# Tuning a helical minibinder against a bacterial tyrosine phosphatase

A tryptophan stands out among the loops at this site on the target, a protein-tyrosine-phosphatase from Gammaproteobacteria. The site also includes a pair of neighboring tyrosines and several short stretches of helix. All structures and binding outcomes here came from computation, with no experimental measurement behind them.

Target sequence: MRILMVCLGNICRSPSAEGVLRHKLKQAGLVDKVFVDSAGIGGWHEGDTPDKRAQKVAKNRGYDISGLGARQIQPDDFSSFDVILGMDHNNIKALKQMPQGSAVIDLFLNYAHAERTEMVDPYYGDMQDFDQMFDLLEVGCDAIIQRLKGQL

Starting 93-residue minibinder: QKLNADGPLERMKLRIRLRRLYRRYARIVEQLNDVYVLQINNKAARRTARKALTADEAAFDATAADLRAQAESLERQFDDTAEQIRDIREALK

Here is the predicted structure of the unmutated complex.
Amino acid sequence: MRILMVCLGNICRSPSAEGVLRHKLKQAGLVDKVFVDSAGIGGWHEGDTPDKRAQKVAKNRGYDISGLGARQIQPDDFSSFDVILGMDHNNIKALKQMPQGSAVIDLFLNYAHAERTEMVDPYYGDMQDFDQMFDLLEVGCDAIIQRLKGQL
Amino acid sequence: QKLNADGPLERMKLRIRLRRLYRRYARIVEQLNDVYVLQINNKAARRTARKALTADEAAFDATAADLRAQAESLERQFDDTAEQIRDIREALK
Repeated sequence: MRILMVCLGNICRSPSAEGVLRHKLKQAGLVDKVFVDSAGIGGWHEGDTPDKRAQKVAKNRGYDISGLGARQIQPDDFSSFDVILGMDHNNIKALKQMPQGSAVIDLFLNYAHAERTEMVDPYYGDMQDFDQMFDLLEVGCDAIIQRLKGQL
Repeated sequence: QKLNADGPLERMKLRIRLRRLYRRYARIVEQLNDVYVLQINNKAARRTARKALTADEAAFDATAADLRAQAESLERQFDDTAEQIRDIREALK
């Protein structure tokens, strides 16, 4: 199982989602069966580490995302991954306008909870917005782990 | 730029500006997404064209290799047959 987390720039939401899910996969003993990565709709931040606010909240919660580098999504990703998860409806709209492959495209929180709720971009927010993002990511990734256990 | 938030009137002006900026931001995000989609579609089209060209060349290379092998086998048979003819002709002298 291969999962790709996608947001606009790959510096706030998607690398945080990758880090949280990777940590929980390790705790669940699933790292040999599930691969997770992240990418951006745009390549604006190519090579950049995640936003420092995201890194700080992640570290305080026991996740290390400081080694991740931003990248733009590529055509091959649509067939190399089984699931591509966008963080908001703009991400989903953009993803569905790209050349399609075998990957299923869904909204992160819809895939996790069967609820069509967006992950709001915290970029212009403060540390409370980043804390709230991680709260949602943790609950969402817990639900994803339970879903994956039922499938594997 | 230095912003004035002193007093209720200035704060109201800032809130109006903030709402306008959020709307502008949403439009810019949509425009960026459109450009990024075109970037990815252009990359995919380029890859499809390259794969088609590479596949054509590979097919020609495979055919050439097969025909070379056939020719080499026939050349060996030609030489072997010629040698046997010479040997028999020599023996009949």

At the start, the binder met the target through its first helix. Binder Tyr36 lay against target Leu8, Ile41 and Gly42, while binder Ile40 rested on target Gln72, Ile73, Pro75 and Met98. Each variant was made from the best design so far and compared with it.

## 1. N41T

N41T left computed binding essentially unchanged and was not kept. Binder Asn41, on the first helix, had hydrogen-bonded to the backbone of target Gln97 and touched Pro99. Threonine kept only the proline contact, suggesting that the hydrogen bond contributed little.

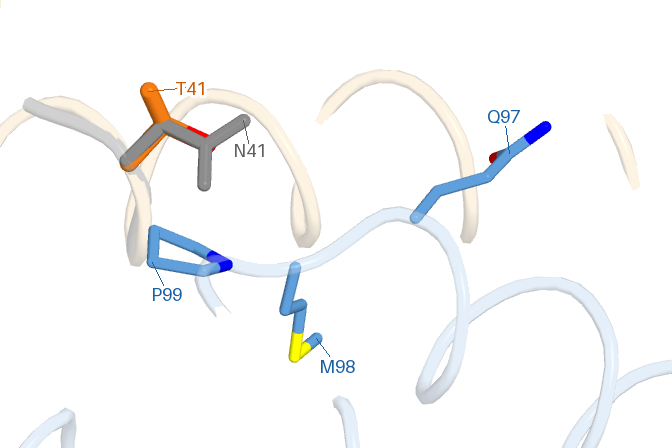
N41T beside target Gln97, Met98 and Pro99, with the old side chain gray, the new one orange and target residues blue. The close-ups each come from a single predicted structure, whose polar contacts are dashed; the description keeps to bonds found in a majority of the models.

## 2. L32R

L32R came out behind in the prediction and was dropped. Binder Leu32, on the first helix, had no consistent target contact, yet the arginine variant could not be placed reliably. A long, charged side chain may have disturbed nearby packing, but the contacts did not reveal a cause.

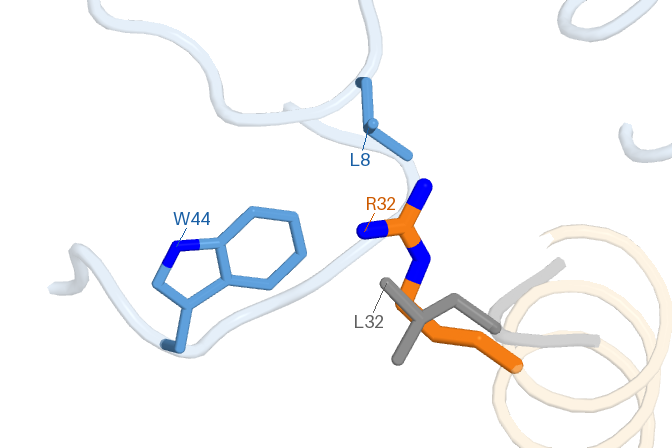
L32R shown with target Leu8 and Trp44.

## 3. Y25Q/I40S/R47H

Computed binding went down with Y25Q/I40S/R47H, and the binding position became uncertain. On the first helix, Tyr25 had leaned on target Tyr124, Ile40 had covered the patch around Pro75 and Met98, and Arg47 had formed a salt bridge with Asp76. Serine offers far less nonpolar surface than isoleucine, but any of the three mutations could have contributed. The set was discarded.

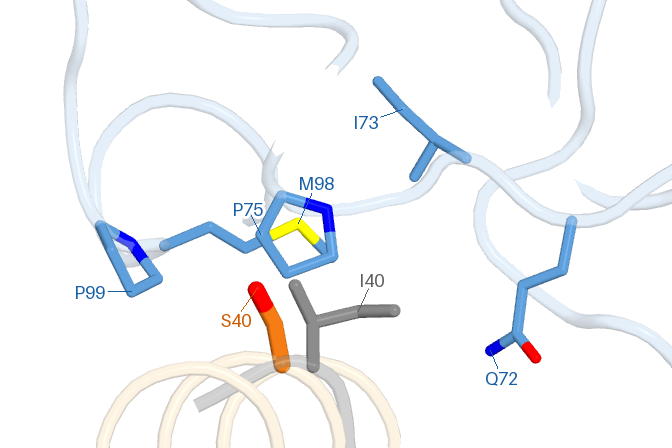
I40S near target Gln72, Ile73, Pro75, Met98 and Pro99.

## 4. K43R

K43R made no real difference to the prediction, so lysine stayed. Binder Lys43, on the first helix, had rested against target Pro75, whereas arginine hydrogen-bonded to Gln72. Binder Glu30 also gained a salt bridge with target Lys93. These polar gains may simply have offset the lost packing.

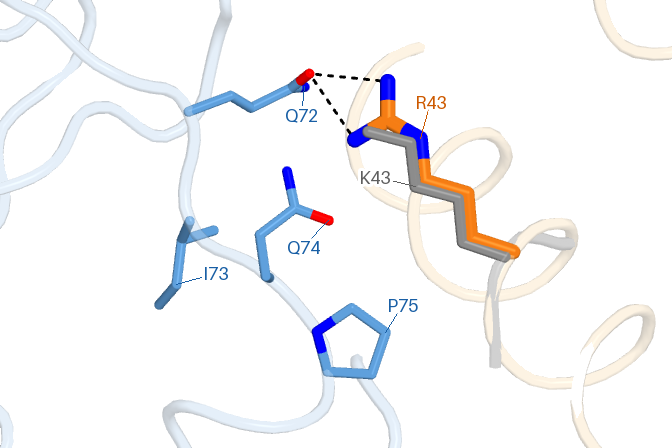
K43R alongside target Gln72, Ile73, Gln74 and Pro75.

## 5. N33S/R47Q/F78H

N33S/R47Q/F78H came out ahead in the prediction and became the best design so far. Binder Asn33 had packed against target Ala94, while the smaller serine only grazed Leu8, Ile41 and Ala94. Gln47 gave up arginine's salt bridge with target Asp76 and settled against Pro75. Position 78, on the second helix, had no consistent contact with either side chain. The contacts offered no clear explanation, and no single mutation could be credited.

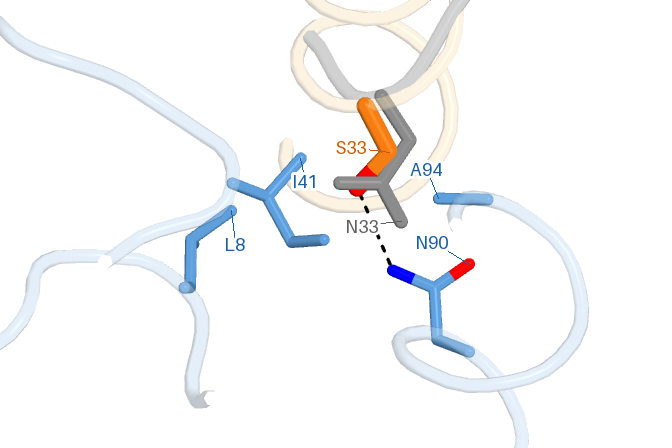
N33S among target Leu8, Ile41, Asn90 and Ala94.

## 6. Y25F/Y36Q/Q47I

Y25F/Y36Q/Q47I was predicted to destabilize the complex severely, leaving no dependable binding arrangement, and was rejected. By now, binder Tyr25 hydrogen-bonded to target Asp121 as well as touching Tyr124, and Tyr36 spanned Leu8, Ile41, Gly42 and Trp44. Gln47 had lain on Pro75. Removing one tyrosine's hydroxyl and the other's broad ring plausibly cost a lot, though the three effects were not separated.

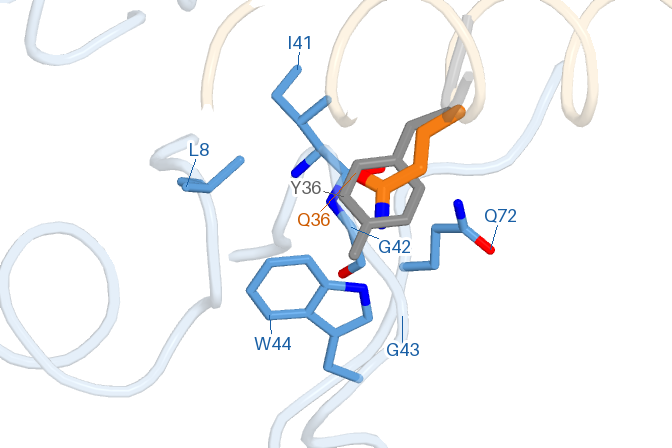
Y36Q facing target Leu8, Ile41, Gly42, Gly43, Trp44 and Gln72.

## 7. V37I/Q39E/I40Q

With V37I/Q39E/I40Q, computed binding fell sharply and no convincing complex emerged. Binder Val37 had fitted against target Ala94, Gln97 and Met98, Gln39 had hydrogen-bonded to Gln72, and Ile40 had filled the adjoining patch. Added bulk, a new negative charge and a polar amide on a largely nonpolar surface were all possible causes. None of the mutations was retained.

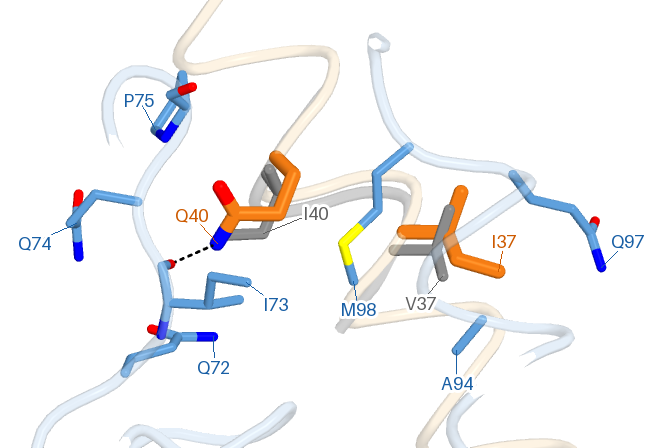
I40Q and V37I with target Gln72 to Pro75, Ala94, Gln97 and Met98.

## 8. V29L/E30D/Y36H

V29L/E30D/Y36H finished behind in the prediction and was set aside. Binder Val29 had packed on target Leu8, but leucine only brushed Leu8 and Asn90. Asp30, shorter than glutamate, lost the salt bridge to target Lys93. His36 kept target Ile41, Gly42 and Trp44 but lost Leu8. Two mutations thus loosened contact with the same leucine, which may explain part of the decline.

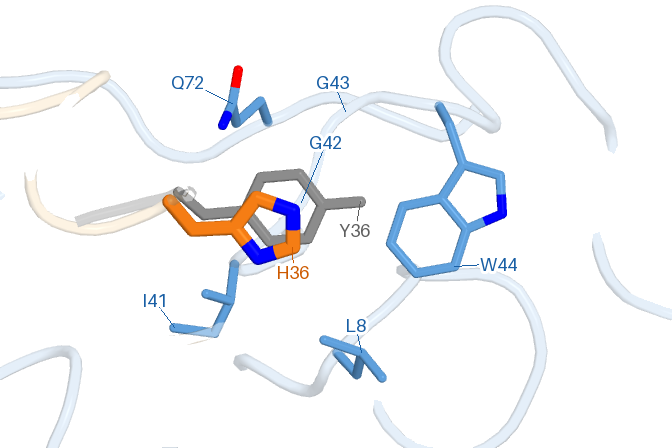
Y36H next to target Leu8, Ile41, Gly42, Gly43, Trp44 and Gln72.

## 9. I85M

Computed binding held about level with I85M, which was not adopted. Binder Ile85, on the second helix, had no consistent contact, and the longer, flexible methionine reached target Tyr124. Sulfur often packs well against aromatic rings, but this contact brought no evident benefit.

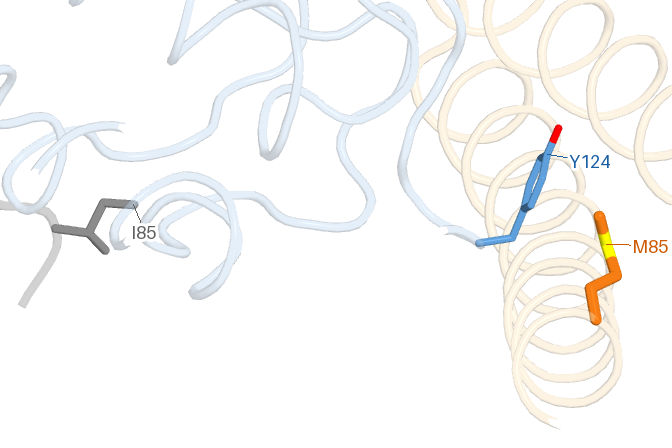
I85M near target Tyr124, with the earlier binder overlaid on the new pose.

## 10. K43I

K43I was predicted to stabilize the complex greatly and became the best design so far. Like lysine, binder Ile43 packed against target Pro75, but a compact, uncharged side chain probably suited the proline ring better than lysine or arginine had.

Contacts also shifted farther away. On the second helix, binder Asp79 gained packing with target Trp44 and Tyr123, and Ala82 with Tyr124, while binder Asn41 left Pro99. Some of the gain may therefore have come from the whole binder seating differently.

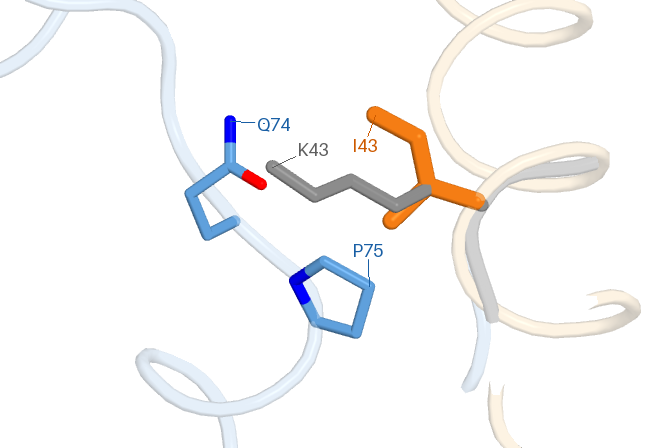
K43I beside target Gln74 and Pro75.

## 11. D79E

D79E sent computed binding steeply down, so aspartate stayed. Binder Asp79 had packed against target Trp44 and Tyr123 and hydrogen-bonded to the latter. Glutamate preserved the hydrogen bond but lost both packing contacts. Binder Ala82 also came away from target Tyr124, although Asn41 regained Pro99. Since the charge was the same, the extra methylene probably kept the second helix from sitting close to the aromatic rings.

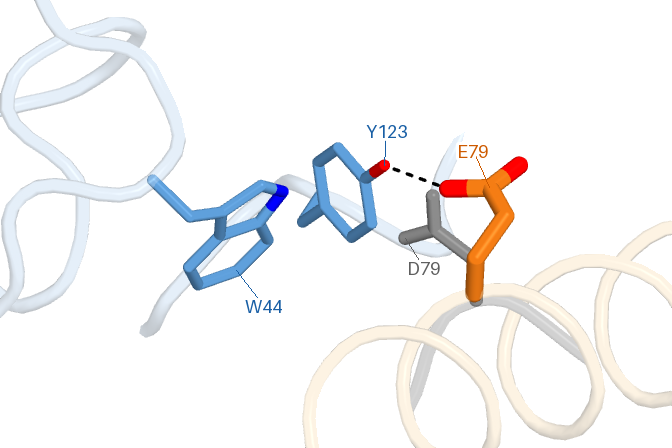
D79E with target Trp44 and Tyr123.

## 12. I40Q/A44R/E75V

I40Q/A44R/E75V came out far behind in the prediction, without a trustworthy pose, and was discarded. Binder Ile40 had held its usual patch, Ala44 had sat against target Pro75 and Pro99, and Glu75 on the second helix had touched Trp44. Arginine may have crowded the prolines. Every variant that made position 40 polar also fared badly, although each carried other mutations.

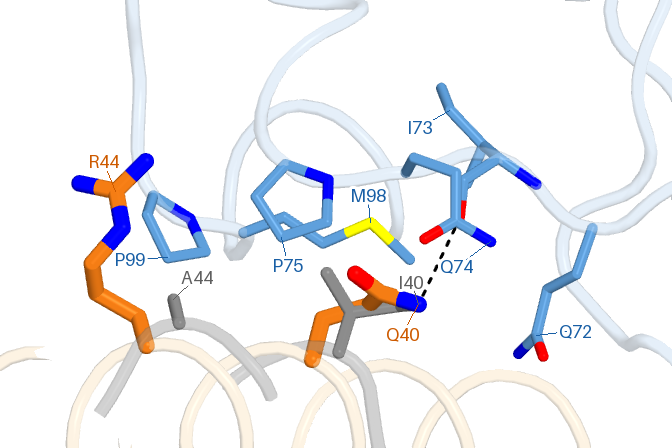
I40Q and A44R near target Gln72 to Pro75, Met98 and Pro99.

## 13. A44G

Computed binding went up with A44G, making it the best design so far. Alanine's methyl group had pressed against target Pro75 and Pro99, whereas glycine scarcely met either. Glycine usually costs helix stability, so a gain is notable. Removing the methyl may have eased a tight fit, though the contacts alone did not establish that.

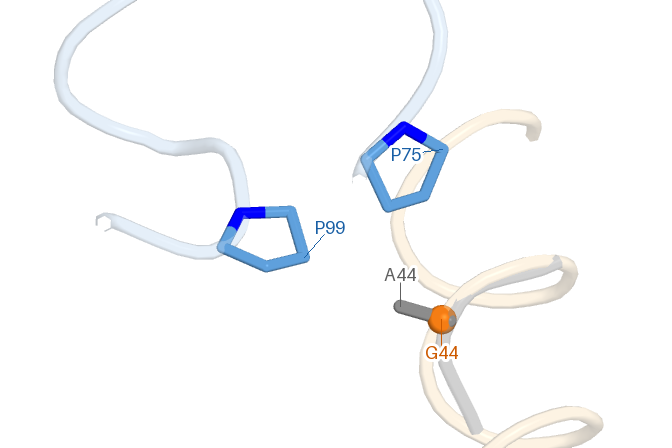
A44G shown with target Pro75 and Pro99.

## 14. Q47K

Q47K came out roughly even in the prediction, and glutamine was kept. Binder Lys47 traded packing on target Pro75 for a salt bridge with Asp76, the pairing that arginine had made at the start. Exposed salt bridges compete with water, which may be why restoring this one added nothing.

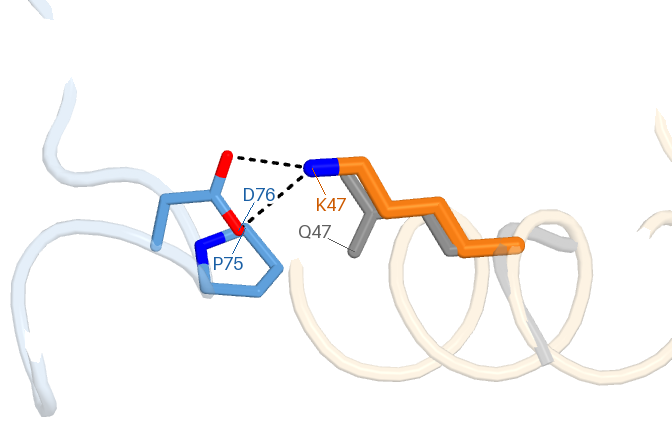
Q47K alongside target Pro75 and Asp76.

## 15. Y25F/E75D/R89L

Y25F/E75D/R89L was predicted to destabilize the complex and was not carried forward. Binder Phe25 still packed on target Tyr124 but lacked the hydroxyl that had bonded to Asp121. Asp75 stayed on Trp44, as glutamate had. On the second helix, Leu89 lost arginine's salt bridge to target Asp129 and only skimmed Tyr124.

Binder Glu72 gained contact with target Trp44, while His78 lost it and Asp79 stopped packing on Tyr123. Either the missing polar bonds or the altered packing could have driven the decline.

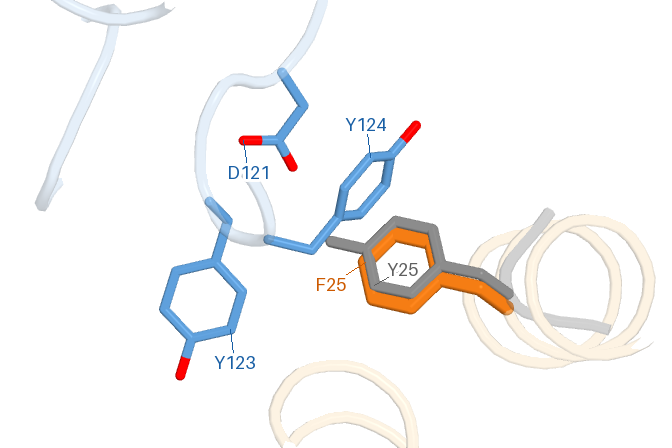
Y25F near target Asp121, Tyr123 and Tyr124.

## 16. E75R

E75R had little effect on computed binding, so glutamate remained. Binder Arg75 packed on target Trp44 just as Glu75 had, though His78 lost its contact with that ring. Tolerance of a charge reversal suggested that this position relied more on side-chain packing than on charge.

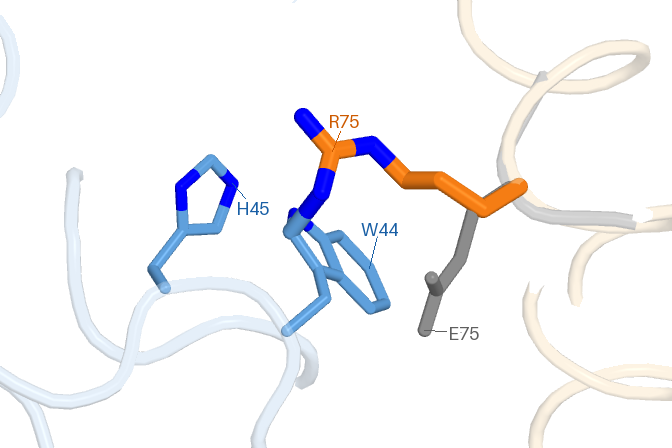
E75R beside target Trp44 and His45.

## What this target wants from a binder

The best design overall came from variant 13. It carried N33S/K43I/A44G/R47Q/F78H and came out far ahead of the start in the prediction, with a confidently modelled interface.

Final sequence: QKLNADGPLERMKLRIRLRRLYRRYARIVEQLSDVYVLQINNIGARQTARKALTADEAAFDATAADLRAQAESLERQHDDTAEQIRDIREALK

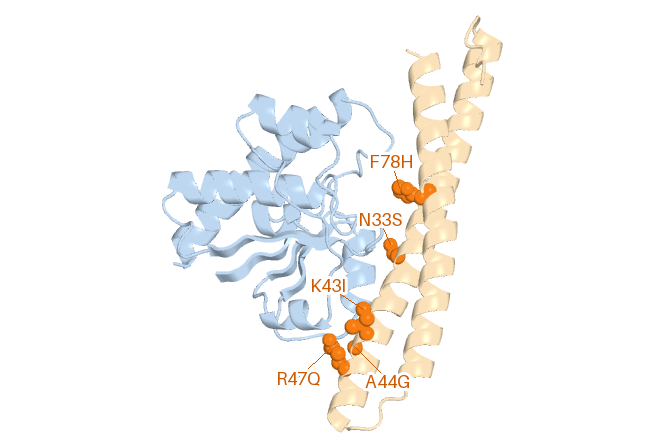
The final complex, with the target pale blue, the binder pale orange and side chains that differ from the start as orange spheres.

On the first helix, the predictions favored nonpolar coverage: binder Val29 and Tyr36 on target Leu8, Val37 and Ile40 around Met98, and Ile43 on Pro75. Single mutations supported isoleucine at binder position 43 and glycine at 44. The case for keeping Val29, Tyr36, Val37 and Ile40 rested on combined mutations and was less certain.

On the second helix, the predictions favored a close fit against target Trp44, Tyr123 and Tyr124, involving binder Glu75, His78, Asp79 and Ala82. The short aspartate at 79 was strongly preferred to glutamate. Binder Tyr25 and Arg89 added polar links to target Asp121 and Asp129, although neither was tested alone.

The predictions argued against arginine at binder position 32, lengthening Asp79 and, more tentatively, polar replacements at 36 and 40. New polar bonds at 43 and 47 brought no computed gain. Overall, close shape matching against the target's prolines and aromatic rings appeared to count for more than extra charge pairs.